# Engineering a nanobody against RsmD

The target is the 16S rRNA (guanine(966)-N(2))-methyltransferase RsmD from an unclassified Candidatus Omnitrophota bacterium.

Target sequence: MRILSGELKGRNILSLQGIRPVSERVRKSCFDILGSQVKDKKILDLFAGSGSLGFEAISRGGRECVFIDSQRRVLSVVEKNISCLGLELKTRAYLKDSFQAVKDFSMAKASFDLVFLDPPYYRGMLTKSLQQLGEYDIVSPSGYLVAFCYQKDPFVDEIGGFSLLVNKNYGQTLLLIYRKD

Starting nanobody, numbered sequentially along the chain: QVQLQESGGGLVQAGGSLRLSCAASGNLSILLVVGWYRQAPGKERELVASINDRGITDYADSVKGRFTISRDNAKNTVYLQMNSLKPEDTAVYYCAARGKEGKVLNPYDYYNSVYWGQGTQVTVSS

Backbone model:
């Protein structure tokens, strides 16, 4: 799969069999909607997978990205992509449970402007993530949460101090964008 | 431990050139990446350029086409060639490196996970 726009446009991203990244169509639409909100932002890619969301954000002018995934095989692919793209000083990849990572960031007083949430399609995983991000204040004022979930997953307009701005359905995938109040 | 020593800073007129050097006191083979940051008064430290152990480079938009990063493994030294300098390039320039070892106090603290040089002043006059 490839980076769609920005400094790294056309560069290839390695993926791992058995991991389903956000499709090119959905990724393009997401970043078209975000527009300039990506530029010079601190990015957190929770549930990183291949890292396609975080790498696209960096390519479009994001300042830095932290990638989190709990699976060693998955994170090794992210680390290889970082090396092949030359992004070692703009990115970090950490093998960590995503819920524990949020707690660790909160204790370290870390702050992120843009957080991607593409969890495995398990019942309640999105809601749990949003509640935790509301409790463990790691999102900058006026920061954004960009969530991907199954089209039939329940969601709410307001949760954890975040308000829904975008709800877009692509068939199997639902894109939700929240802003921190 | 890796120690980084910058040199080559100074005063230069706009349109001029400078070459910064970053000498590492350790074996460069244990470093994943070496790069240059700069910090202007009242601003946050920003990444200018980096080169990894595979020779792949990355540049800030503001310096593309004007600055070139390179490494000389025989001398354990990384260079930043800065051409067509502008007054807005005025800053303290810091050499930075990240090792392959995960010896960081806070693995999520981006800036604390790197070795830093002490900085060299670059001043570009009109």

All structures and binding effects described here are predicted by computation, and none has been measured.

## CDR3 and CDR1

The first mutant, L105F, ranks better than the starting design. Leu105, in the binder's CDR3, has no lasting contact with the target. Phenylalanine in its place packs against target Tyr94 and Lys96 and the helix residues Ala101, Asp104 and Phe105. Its broad, flat ring probably covers this partly aromatic patch better than a branched side chain can. Nearby, binder Tyr110 leaves target Arg92, settles against target Phe105 and Ala110, and makes a backbone hydrogen bond to target Tyr94. This mutant becomes the parent, the design on which the next substitution is made and against which it is judged.

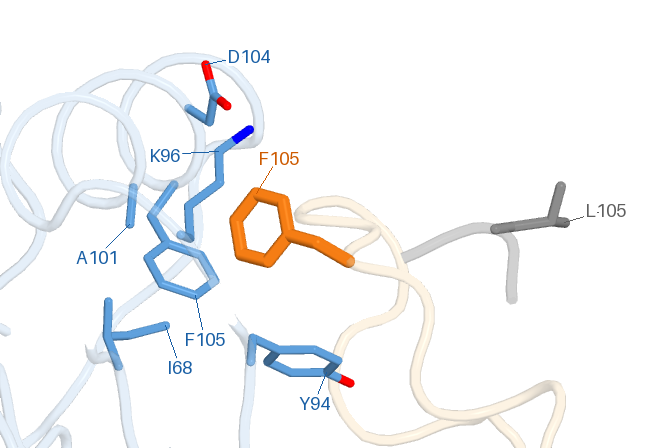
L105F with target Ile68, Tyr94, Lys96, Ala101, Asp104 and Phe105, showing the old side chain in gray, the new one in orange and the target residues in blue. The close-ups each come from a single predicted structure, whose polar contacts are dashed; a bond that most other predictions lack is treated as absent in the text.

V33A, in CDR1, is predicted to stabilize the complex. Alanine touches the same target loop residues as valine, Glu88 and Leu89, and binder Arg98 gains packing against Glu88. The smaller side chain may leave its neighbours more room while preserving its own contacts. Ala33 joins Phe105 in the parent.

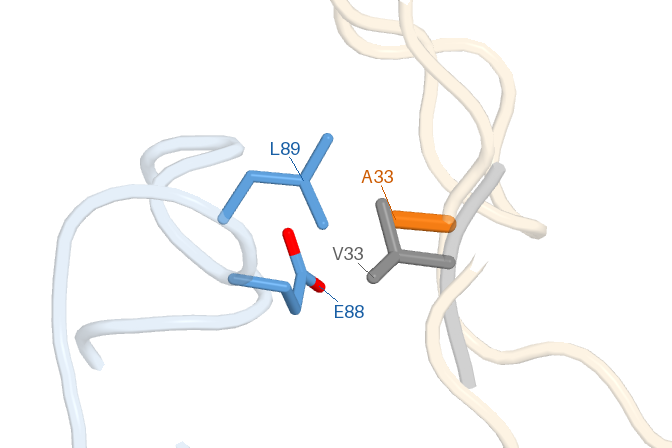
V33A beside target Glu88 and Leu89.

## CDR3 along the target's strand and helix

The V104G mutant ranks worse than the parent. Binder Val104 only grazes target Tyr94, so glycine gives up little directly. Further along the loop, however, binder Tyr110 loses its packing against target Phe105 and Phe112, and binder Tyr111 loses its backbone hydrogen bond to target Arg92. Glycine allows a backbone much more freedom than valine does, which suggests that Val104 helps hold CDR3 in shape. Valine stays.

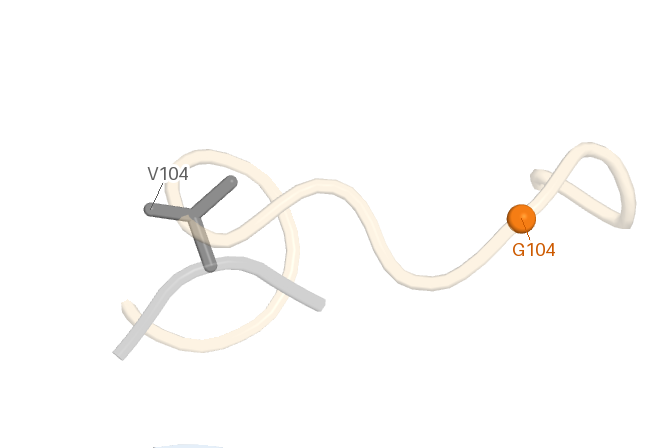
The site of V104G, with no target residue near enough to draw.

F105Y is predicted to destabilize the complex. Tyrosine differs only by a hydroxyl group, yet it keeps none of the contacts that phenylalanine makes between target Tyr94 and the helix. Binder Tyr110 also gives up target Tyr94, Phe105 and Phe112 and returns to target Glu64 and Arg92. A plausible reading is that the patch has neither room nor a hydrogen-bonding partner for the hydroxyl.

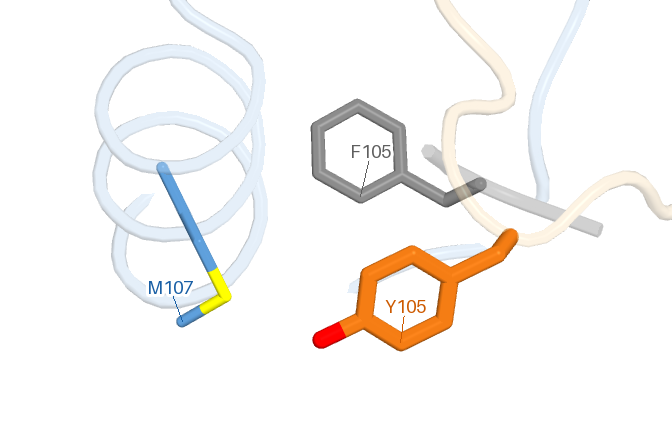
F105Y shown with target Met107.

With R98Y, the design ranks far worse. In the parent, binder Arg98 forms hydrogen bonds to the backbone of target Glu88 and Thr91 and lies against Glu88 and Arg92. Tyrosine preserves the packing and removes a positive charge from beside target Arg92, but the hydrogen bonds disappear. Binder Ala33 also loses target Leu89, and binder Tyr110 loses target Tyr94 and Phe105. Arginine's guanidinium group is a good donor to backbone carbonyls, and that appears to outweigh any repulsion from the nearby like charge.

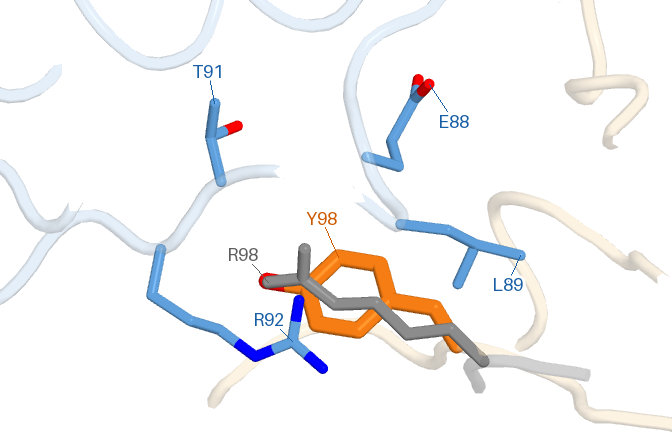
R98Y among target Glu88, Leu89, Thr91 and Arg92.

P107R ranks worse than the parent. Binder Pro107 rests on the target helix at Asp104, Phe105 and Ala108. Arginine might be expected to pair with Asp104, but it finds no steady partner, and binder Phe105 slips away from target Ala101. The compact proline ring probably fits the helix surface and stiffens the loop in a way that a long, flexible, charged side chain cannot.

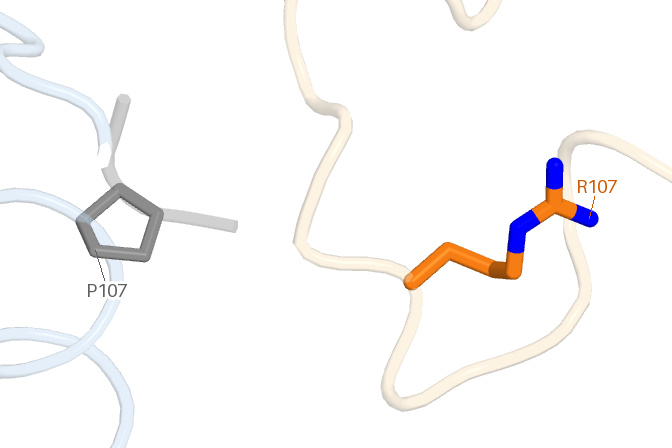
The site of P107R, where no target residue lies within drawing distance.

A hydrophobic substitution at the same position, P107I, is predicted to destabilize the complex. Isoleucine does reach the target, packing against Tyr94, Ala101, Asp104 and Phe105. These are partners of binder Phe105, however, and that ring loses its hold on the helix. The two side chains seem to compete for one patch, so the new contacts come at a neighbour's expense.

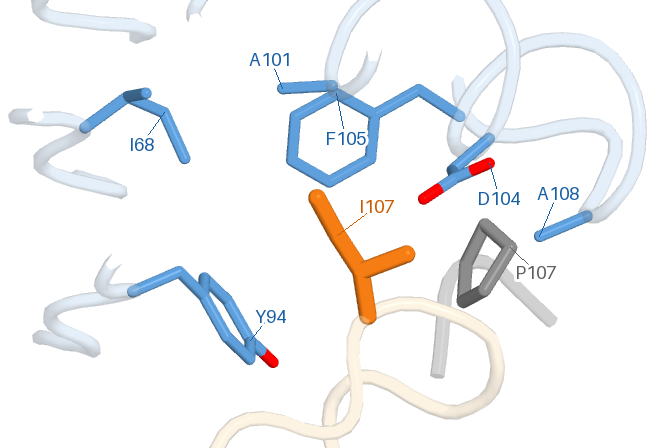
P107I with target Ile68, Tyr94, Ala101, Asp104, Phe105 and Ala108.

The F105I mutant ranks worse. Although hydrophobic, isoleucine makes no persistent contact with the patch that phenylalanine covers. Binder Pro107 lifts off target Phe105 and Ala108, and the backbone hydrogen bond from binder Tyr110 to target Tyr94 is lost. Taken with leucine and tyrosine, this suggests that position 105 needs both a flat shape and a nonpolar tip.

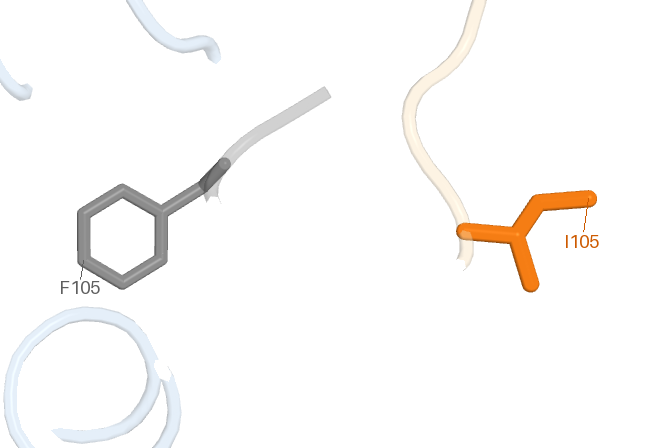
The site of F105I, with no target residue close enough to show.

P107L ranks worse than the parent. Of proline's contacts on the target helix, leucine retains only Ala108, while binder Tyr110 loses its hydrogen bond to target Tyr94 and its packing against Phe112. Arginine, isoleucine and leucine disturb the interface in different ways, but all are larger than proline and lack its backbone constraint. Either difference could explain the results, and Pro107 is retained.

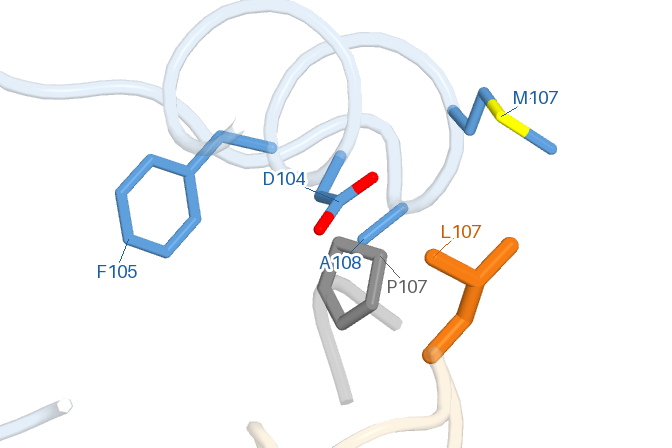
P107L beside target Asp104, Phe105, Met107 and Ala108.

For Y108R, the prediction is a less stable complex. Binder Tyr108 lies against target Ala108, whereas arginine merely brushes target Met107. The effect spreads, with binder Pro107 losing target Ala108 and binder Phe105 losing target Ala101. An aromatic ring probably suits this nonpolar end of the helix better than a charged group. The parent still carries only L105F+V33A.

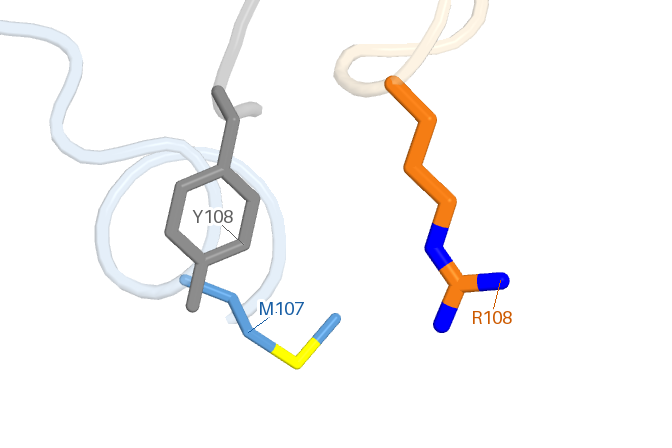
Y108R near target Met107.

## CDR2 beside target Gly86

I56Q ranks far worse than the parent. Binder Ile56 packs against target Cys84 and Gly86, where a helix runs into a loop. Glutamine trades this packing for a hydrogen bond to target Ser83. New polar contacts appear elsewhere, including a salt bridge from binder Asp58 to target Arg11, but binder Leu47 and Ser50 both lose target Leu89, and binder Glu44 loses its salt bridge to target Arg63. The additions apparently cannot make up for the loss of close packing.

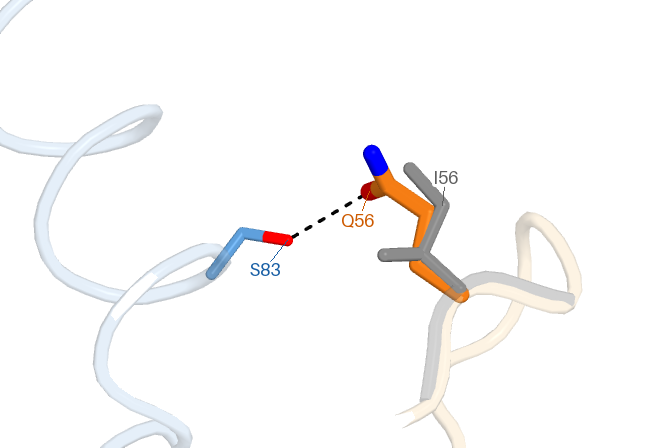
I56Q next to target Ser83.

Removing the side chain with I56G is predicted to destabilize the complex greatly. Glycine has no steady contact with the target, and the same interactions with target Leu89 and Arg63 disappear. Because a polar side chain and an absent one have such similar effects, the likely common cause is the loss of isoleucine's nonpolar bulk, which may help seat CDR2 and the adjoining framework. Ile56 stays.

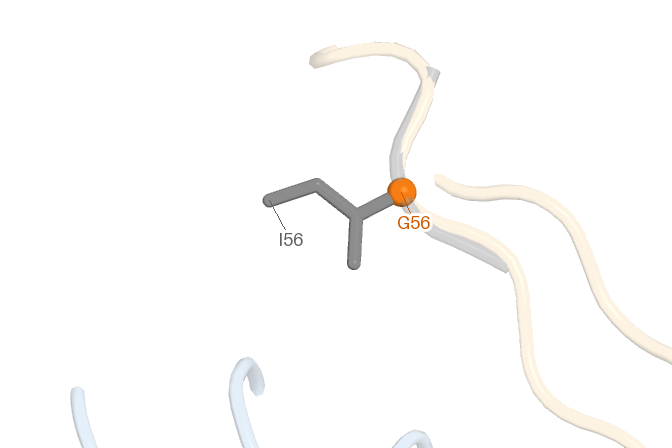
The site of I56G, with no target residue in drawing range.

## The CDR3 and CDR2 sides of the interface

F105L, which restores the original leucine in the presence of Ala33, ranks worse. Leucine makes only glancing contact with target Tyr94 in place of the ring's extensive packing, and the nanobody shifts on the target. Binder Pro107 loses target Asp104 and Ala108, and binder Tyr110 moves back to target Leu89 and Arg92. The predicted preference for phenylalanine therefore holds with either valine or alanine at position 33.

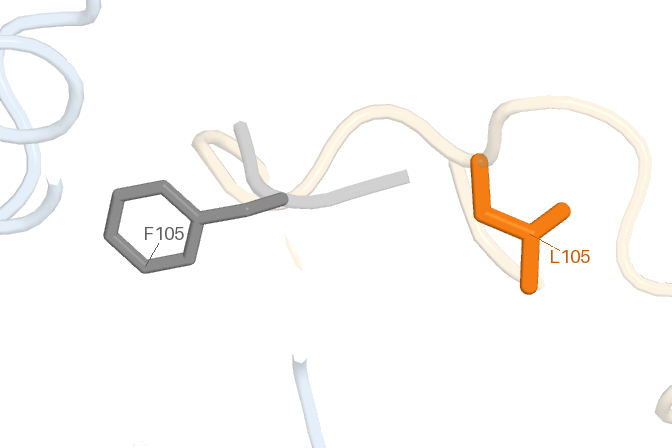
The site of F105L, with no target residue near enough to appear.

D58N, in CDR2, ranks better than the parent. Binder Asp58 forms a salt bridge with target Lys90. Asparagine gives this up and instead forms hydrogen bonds to target Arg11 and to the backbone of Leu85 and Gly86, while binder Ser50 loses its contact with target Leu89. Aspartate and asparagine are nearly the same size, but the amide can donate hydrogen bonds to backbone carbonyls and the carboxylate cannot. That ability probably explains the gain, and Asn58 is carried forward.

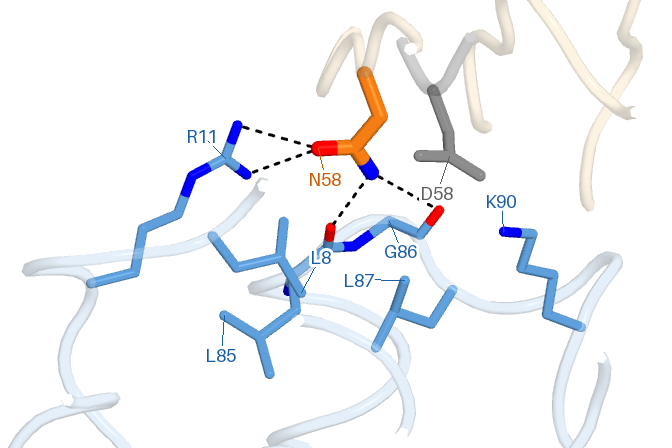
D58N with target Leu8, Arg11, Leu85, Gly86, Leu87 and Lys90.

On this new parent, the CDR3 substitution R98L ranks far worse. Leucine still touches target Glu88, but it loses the packing against Arg92 and cannot replace arginine's hydrogen bonds to the target backbone. The binding pose shifts, separating binder Asp61 from target Glu7 and binder Phe105 from target Lys96. Neither leucine nor tyrosine reproduces those hydrogen bonds, which supports the inference that Arg98 anchors the nanobody. Arginine is kept.

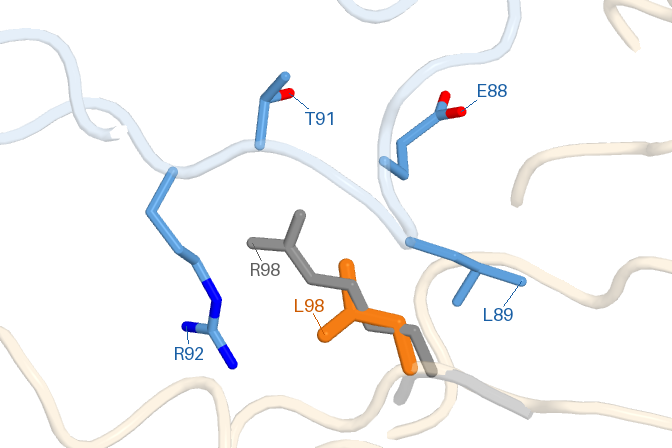
R98L among target Glu88, Leu89, Thr91 and Arg92.

## The whole interface

The best design overall is V33A+D58N+L105F. It ranks far better than the starting nanobody, and its interface is predicted with confidence.

Final sequence: QVQLQESGGGLVQAGGSLRLSCAASGNLSILLAVGWYRQAPGKERELVASINDRGITNYADSVKGRFTISRDNAKNTVYLQMNSLKPEDTAVYYCAARGKEGKVFNPYDYYNSVYWGQGTQVTVSS

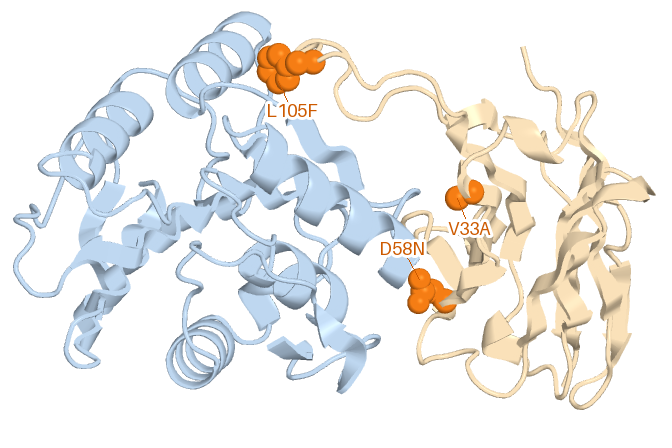
The final complex, with the target in pale blue, the binder in pale orange and the side chains of V33A+D58N+L105F as orange spheres.

Against target Tyr94 and the helix from Ala101 to Ala108, the predictions favor a firm CDR3 rich in rings: phenylalanine at binder position 105, proline at 107 and tyrosine at 108, with Val104 likely supporting the loop. Binder Tyr110 and Tyr111 add packing and backbone hydrogen bonds, although no mutant tests them directly.

Along the target stretch from Ser83 to Arg92, the predictions favor close nonpolar packing combined with hydrogen-bond donors for the exposed backbone. On the binder, this means a small alanine at 33, a hydrophobic isoleucine at 56, a neutral amide at 58 and arginine at 98.

The changes to avoid above all are losing the nonpolar side chain at binder position 56 and losing the backbone hydrogen bonds made by the Arg98 side chain. The predictions also disfavor glycine at 104, tyrosine or an aliphatic residue at 105, larger side chains at 107 and arginine at 108.